The target was a bacterial transcriptional regulator, or possibly one domain of it.

Target sequence: MSDTRTKILDVAEHLTQLKGFNGFSYLDLADAIGIKNSSIHYHFKAKADLALALVERVHEVQSTALDAFDNTLDTPQQRLQAVADSFQAYIQDEKFCLCGMMAAELQSVSPAVRSHLTLYFKDLQAWLTKQFVAMGETDAQNRALRFVSTAEGSLLLARLEGDPQIVGQALKSFIHG

Starting binder sequence: MSLEEFLARKEKRLKLAKELIKKAKKKGKDERAFRVIEELALYFLNRGMSDEEIEKILEKLIE

Structure prediction before any mutation:
């Protein structure tokens, strides 16, 4: 932990993944961290500012992770499996995708947050399309859309049922045909 | 997972990242690689992946 702003973002991301962005207040954040509520407001004047900072950070980290998969995993199948595994791993902590959670709560997000959510999912789909092209898929863009949709939907069902295998089973045919 | 458990796992993960950055420095990697190691350690933490799985991926970045 390098600073207070970063700690606020870490805890807010954790709470969003567990409860949804509308599931906690600045008072909840301040209590959880052990700081004054005014310190939260100092760093993030309004909750919409916190939401934007969260999505921006998650989007940047996703780009870094996907680039690392390209550089460290030799095949598109391995890269797809790494993404599938990362979705499945949410279940052990009963978490959900932050960007998926905010998309479901769309009425409570600002236009700036909505734009970054759109970019987050568009960038993920572009990366997936590249993997499916490398696998020889002729309809790679639609397959990437279906992969993301299935990943988010299967995560929702796996979380509800407490069964992480739902994610892997739902995504298996995308990876191995 | 409780907040206390999450923060403890985060601290342990950041220590792992620091050790891997030391290895990367010895192999001549630059600041861009160090930032990638740290960001990925946090990315995988937020997705609940184990220390063993993450170390395997991150070690490949510094080879």

All structures and outcomes described here were computed, and none was tested by experiment.

The first candidate put isoleucine in place of Leu42, a residue of the binder's second helix with no lasting hold on the target. The change produced unaltered predicted binding. Isoleucine made no lasting contact either, which probably explains the tie, and the starting design remained the template, the best design so far and the base for further changes.

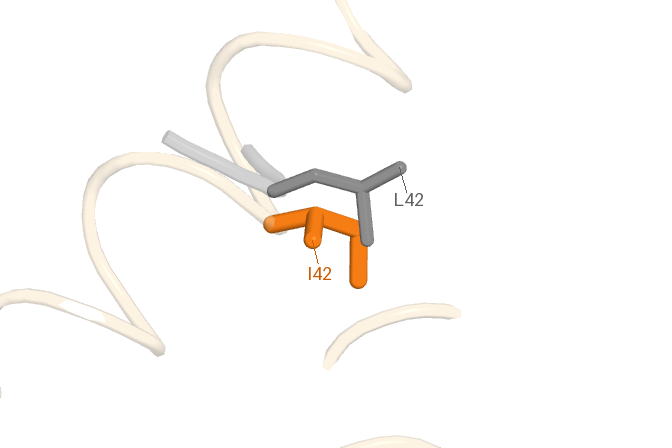
Isoleucine in place of Leu42, with no target residue near enough to draw; close-ups show old side chains in gray, new ones in orange and target residues in blue. These views use one predicted model apiece and draw its polar contacts as dashes; the text goes by what most predictions agree on, which may be fewer bonds.

Next came asparagine in place of Glu39, also in the second helix. The glutamate had hydrogen-bonded to the target's Thr64 while lying near its negatively charged Glu60. This change was expected to raise affinity, and the candidate became the template. Asparagine kept the hydrogen bond and packed against target Val61 and Thr64, while binder Met1 and Leu42 reached target His14 and Arg57, respectively. The neutral amide probably relieved charge repulsion without sacrificing the polar contact.

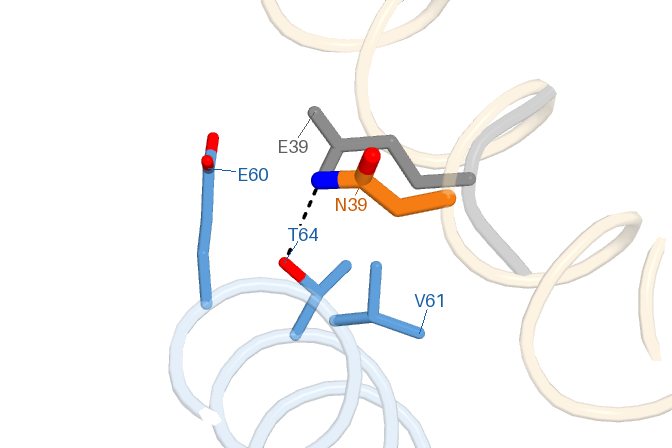
Asparagine in place of Glu39, with target Glu60, Val61 and Thr64.

Isoleucine was then tried in place of Phe6, whose ring lay against the target's Asp10 and His14 from the binder's first helix. Set against the template, the candidate fared far worse in prediction. No reliable binding arrangement emerged, so there were no new contacts to read. The broad aromatic face may have supplied packing that a smaller aliphatic side chain could not.

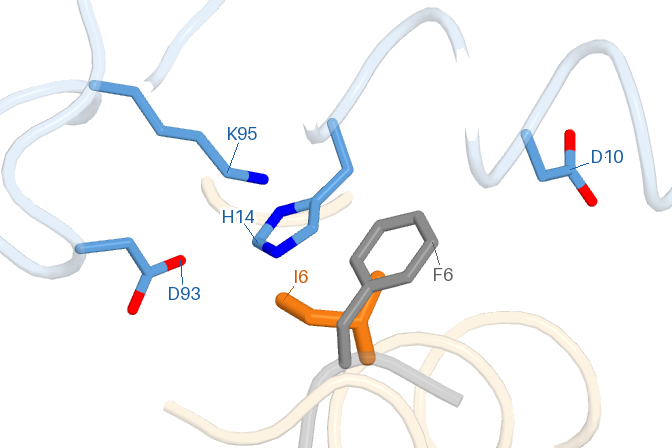
Isoleucine in place of Phe6, with target Asp10, His14, Asp93 and Lys95.

Phenylalanine in place of Tyr43 altered a second-helix residue that packed against target Val61, Gln62, Ala65 and Ser86 and hydrogen-bonded to Ser86. Predicted binding was about the same, and the template stood. Phenylalanine kept the packing without the hydrogen bond, while nearby binder Asn46 and Arg47 rearranged their contacts. The ring apparently mattered more than its hydroxyl.

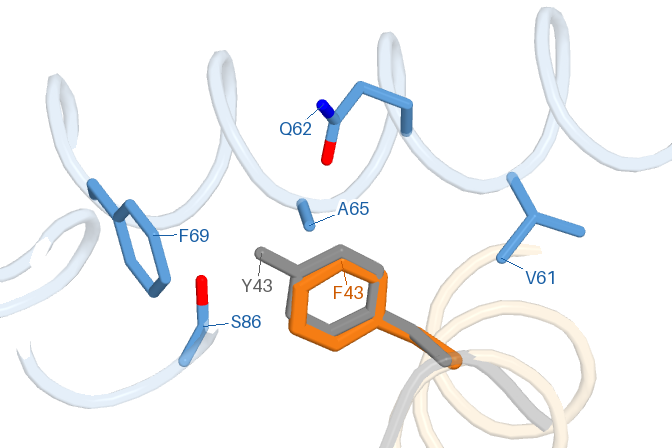
Phenylalanine in place of Tyr43, with target Val61, Gln62, Ala65, Phe69 and Ser86.

Another candidate combined leucine in place of Phe6 with asparagine in place of Lys10. In the first helix, the ring had rested on target Asp10 and His14, and the lysine had formed a salt bridge with Asp10. The pair was expected to lower affinity and was dropped. Leucine shifted to target Asp93 and Lys95, asparagine hydrogen-bonded to His14, and binder Met1 lost its contacts. The helix seemed to have settled differently, though this candidate alone could not show which change was responsible.

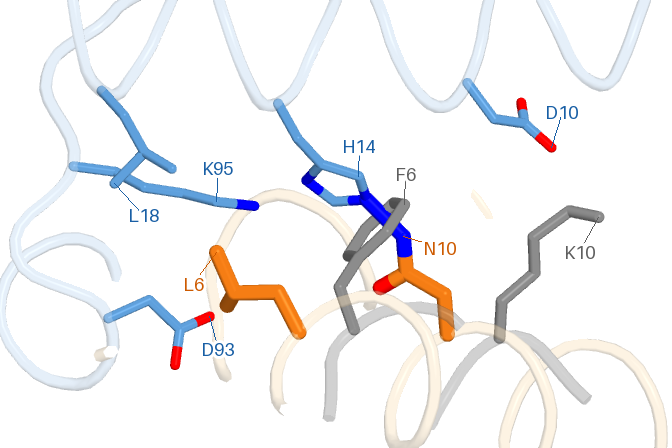
Leucine in place of Phe6 and asparagine in place of Lys10, with target Asp10, His14, Leu18, Asp93 and Lys95.

Isoleucine in place of Leu42 returned, together with aspartate in place of Glu59. In this template Leu42 touched target Arg57 and Val61, whereas Glu59, in the third helix, had no regular partner on the target. The modelled comparison came out about even, and neither change was kept. Isoleucine retained only Val61, aspartate stayed clear of the target, and binder Arg47 lost its hydrogen bond to target Ser86. These losses apparently cost little.

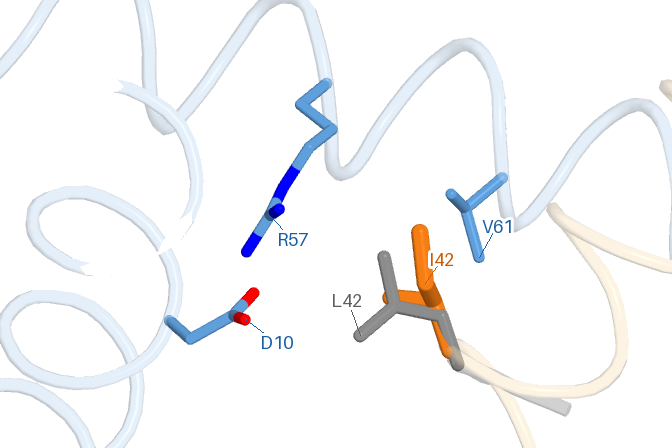
Isoleucine in place of Leu42, with target Asp10, Arg57 and Val61.

Leucine in place of Phe6 was next paired with valine in place of the binder's Leu61. Phe6 had covered target Asp10 and His14, and Leu61 had reached from the third helix to target Ala68 and Thr72. Together they produced weaker predicted binding and were discarded. The new leucine held only His14, and valine fell out of contact. Lost packing at either site could have contributed.

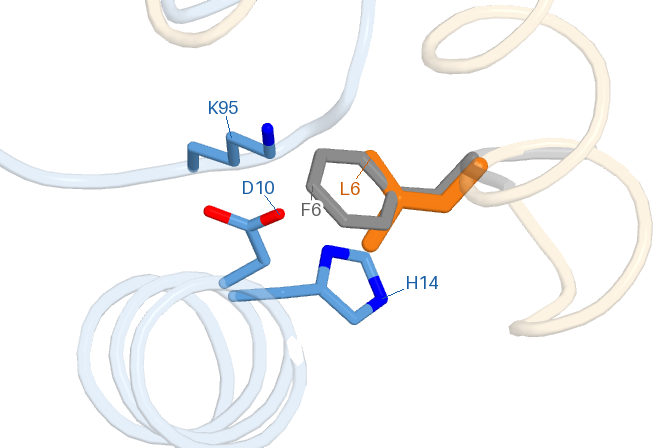
Leucine in place of Phe6, with target Asp10, His14 and Lys95.

Valine in place of Leu3 shortened a first-helix side chain that sat against the target's Val11 and Ala32. It was expected to lower affinity, so leucine stayed. Valine kept both partners, binder Leu7 gained packing on target Lys7 and Val11, and binder Met1 lost target Asp93 while gaining a backbone hydrogen bond to His14. The contacts did not explain the decline, although valine generally suits a helix less well than leucine.

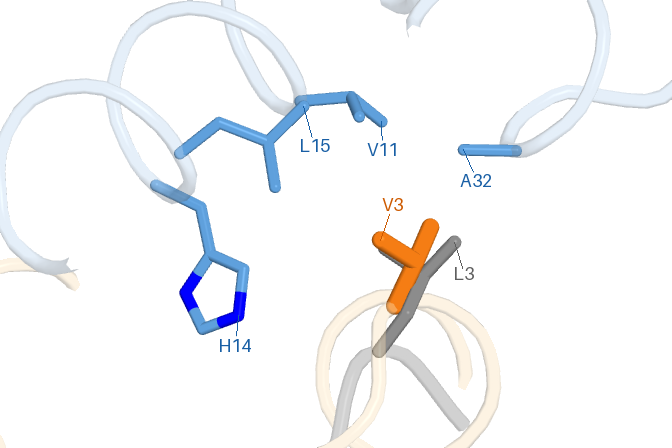
Valine in place of Leu3, with target Val11, His14, Leu15 and Ala32.

Leucine in place of Phe6, the ring lying on target Asp10 and His14, was then tested alone. It fell below the template in prediction and was rejected. Leucine touched His14 but missed Asp10, suggesting that hydrophobicity could not make up for the ring's size and shape. This change could therefore have accounted for the decline in both earlier pairs that contained it.

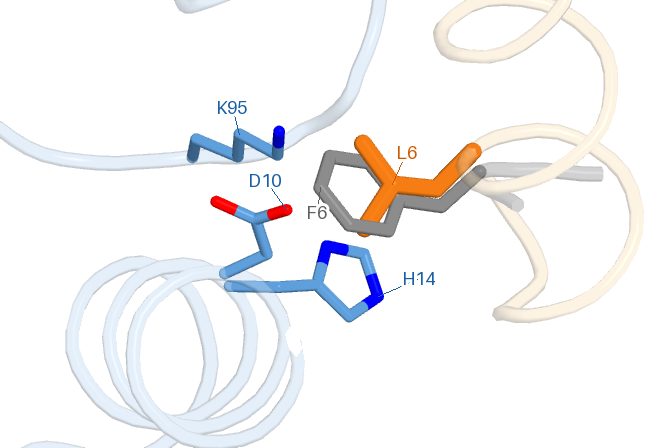
Leucine in place of Phe6, with target Asp10, His14 and Lys95.

The following candidate carried glutamine in place of Met1 and glutamate in place of Asn46. The terminal methionine had touched target His14 and Asp93, and Asn46, in the second helix, had hydrogen-bonded to target Glu13. The result was weaker predicted binding, and both were set aside. Glutamine kept only Asp93. Glutamate formed a salt bridge with target Lys95 but also approached Asp93. Repulsion there may have outweighed the bridge, though the loss of methionine could also have mattered.

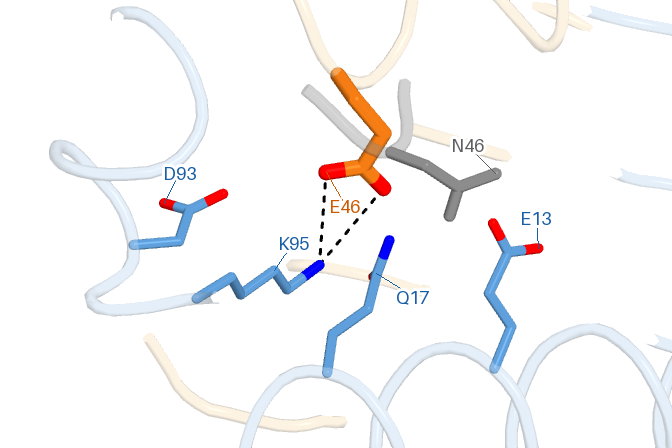
Glutamate in place of Asn46, with target Glu13, Gln17, Asp93 and Lys95.

Isoleucine in place of Phe6 was combined with glutamate in place of Lys60. Phe6 had lain on target Asp10 and His14, and Lys60, in the third helix, on target Thr72. The pair was expected to lower affinity sharply and went no further. The complex could not be modelled with confidence. Since the isoleucine had done the same alone, little could be learned about the glutamate.

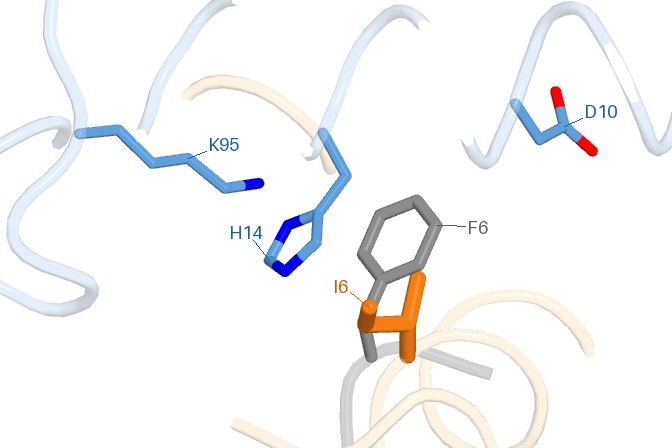
Isoleucine in place of Phe6, with target Asp10, His14 and Lys95.

Threonine in place of Phe6 came with glutamine in place of Arg35. These removed the ring from target Asp10 and His14 and replaced a second-helix arginine that had formed a salt bridge with target Glu60. Compared with the template, the prediction was worse, and neither was retained. Threonine touched His14 and hydrogen-bonded to it and to target Lys95, while glutamine only grazed Glu60. The new hydrogen bonds apparently did not offset the combined loss of ring and salt bridge.

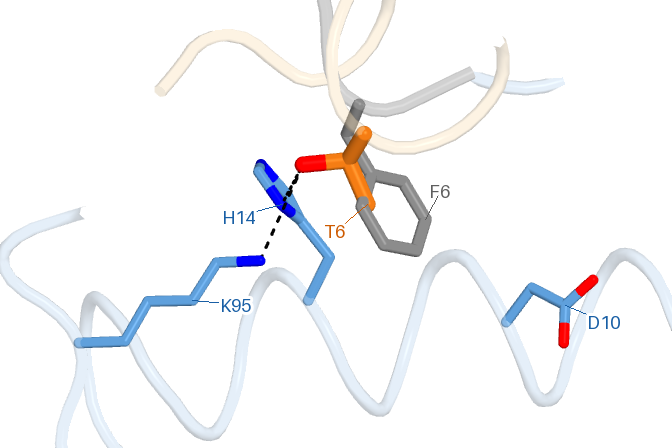
Threonine in place of Phe6, with target Asp10, His14 and Lys95.

Glutamate in place of Arg9 was tried alongside histidine in place of Asn39. Arg9, in the first helix, had formed a salt bridge with target Asp93, and Asn39 had fitted against target Val61 and Thr64, hydrogen-bonding to the latter. The candidate produced much weaker predicted binding and was dropped. No trustworthy placement was found. Glutamate may have repelled Asp93, or histidine may have fitted poorly, but the two effects could not be separated.

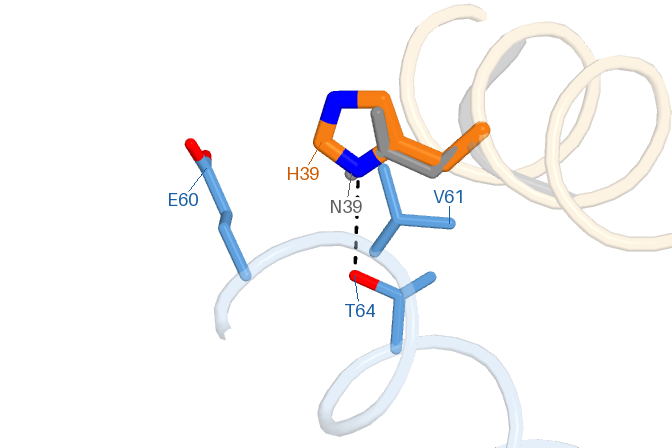
Histidine in place of Asn39, with target Glu60, Val61 and Thr64.

Phenylalanine in place of Tyr43 was revisited with histidine in place of Met49. The tyrosine had packed on target Val61, Gln62, Ala65 and Ser86, hydrogen-bonding to Ser86, while Met49, in the loop after the second helix, had only brushed target Ser86 and Ala89. The pair was expected to raise affinity and entered the template. Phenylalanine exchanged Gln62 for target Phe69, and histidine settled against Ser86 and Ala89. Because phenylalanine alone had been neutral, the gain probably came from histidine's closer packing, possibly in cooperation with it.

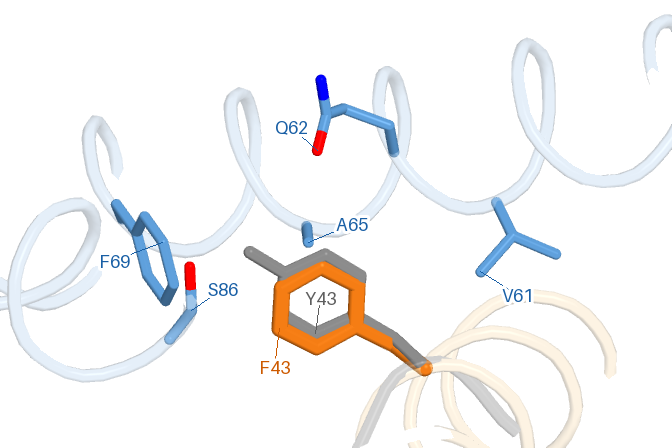
Phenylalanine in place of Tyr43, with target Val61, Gln62, Ala65, Phe69 and Ser86.

Phenylalanine in place of Leu3 was joined by leucine in place of Arg35. Leu3 had touched target Val11 and Ala32, and Arg35 had paired with target Glu60. Against the new template, this candidate did far worse in prediction and was rejected. Phenylalanine kept the same partners, but leucine did not engage the target, and binder Met1 and Leu40 also lost contacts. The missing salt bridge was a plausible cause, as was an awkward fit of the larger ring.

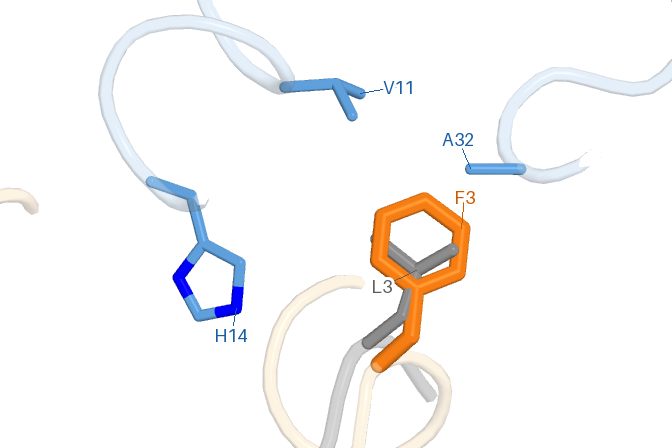
Phenylalanine in place of Leu3, with target Val11, His14 and Ala32.

Asparagine in place of Lys10 was then tested alone, removing the lysine that packed and formed a salt bridge with the target's Asp10. It produced tighter predicted binding and was carried forward. Asparagine packed against Asp10 and hydrogen-bonded to it, binder Arg13 took over the salt bridge, and binder Phe6 gained target Val11. The shorter side chain may have let these neighbors approach. Its earlier poor showing had come in a candidate lacking Phe6.

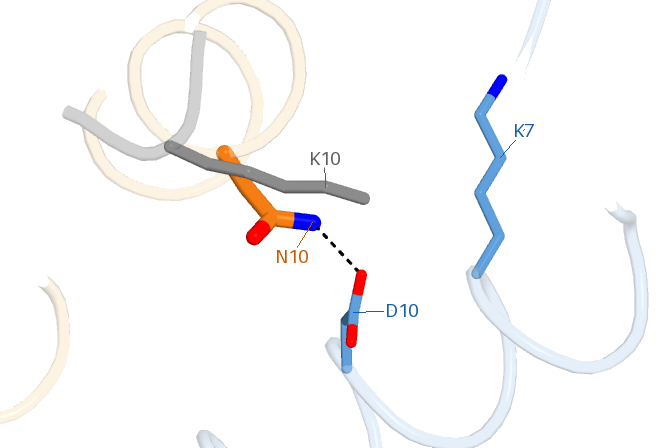
Asparagine in place of Lys10, with target Lys7 and Asp10.

Glutamine in place of Asn46 was paired with leucine in place of Ile57. Asn46 had hydrogen-bonded to target Glu13, while Ile57, in the third helix, had made no persistent target contact. The pair was expected to raise affinity and became the template. Glutamine packed on Glu13, hydrogen-bonded to the backbone of target Asp10, and used its own backbone to bond with target Gln17 and Lys95. Binder Arg47 gained a hydrogen bond to target Gln62. The longer neutral amide offered a likely explanation, but leucine, though still away from the target, might have helped the fold.

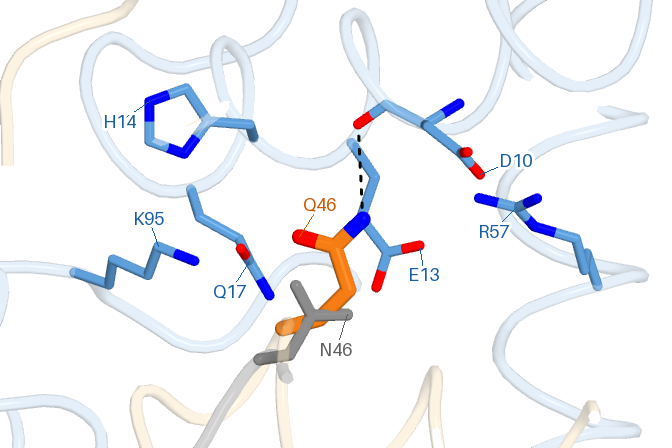
Glutamine in place of Asn46, with target Asp10, Glu13, His14, Gln17, Arg57 and Lys95.

Leucine in place of Phe44 altered a second-helix residue that packed against the target's Phe69. The prediction fell short of the template, and phenylalanine stayed. Leucine did not maintain contact with the target, and binder Phe43, Gln46 and Leu61 each lost an interaction. The ring-to-ring contact probably helped seat the surrounding residues.

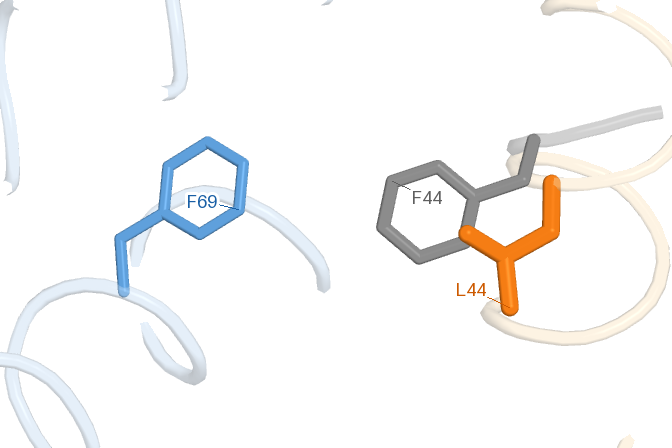
Leucine in place of Phe44, with target Phe69.

The best design carried Asn10, Asn39, Phe43, Gln46, His49 and Leu57. It was predicted to bind far better than the starting design, with a confidently modelled interface.

Final binder sequence: MSLEEFLARNEKRLKLAKELIKKAKKKGKDERAFRVIENLALFFLQRGHSDEEIEKLLEKLIE

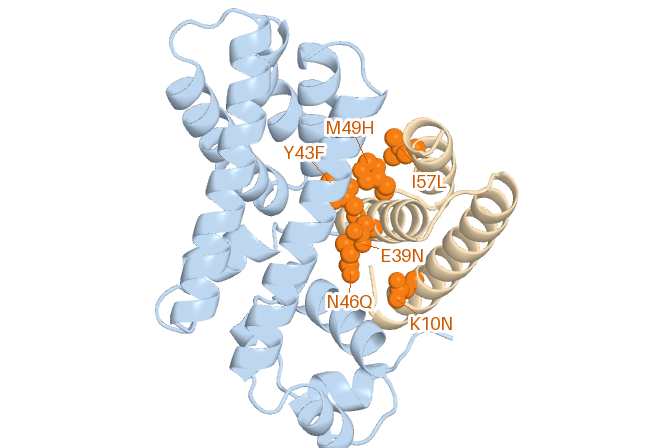
The whole final complex, with the target in pale blue, the binder in pale orange and side chains that differ from the start as orange spheres.

The predictions favored aromatic rings at binder position 6, against target Asp10, Val11 and His14, at 44, against target Phe69, and at 43, against target Val61, Gln62, Ala65 and Ser86, where the hydroxyl was dispensable. They favored neutral amides beside the target's acidic residues: Asn10 by Asp10, Asn39 by Glu60 and Thr64, and probably Gln46 by Glu13. Leucine was preferred at binder position 3, against target Ala32, and histidine probably at 49, against target Ala89.

The best model also held binder Arg13 and Arg35 in salt bridges with target Asp10 and Glu60, binder Arg47 hydrogen-bonded to target Gln62, Ser86 and Tyr90, and binder Leu40 and Leu61 packed along the target helix from Thr64 to Thr72, though none of these was varied alone. Position 42 tolerated isoleucine. The predictions most clearly disfavored smaller, nonaromatic side chains at binder positions 6 and 44, valine at 3 and glutamate at 39. On the less certain evidence of paired changes, they also argued against glutamate at 9 or 46 and against giving up Arg35.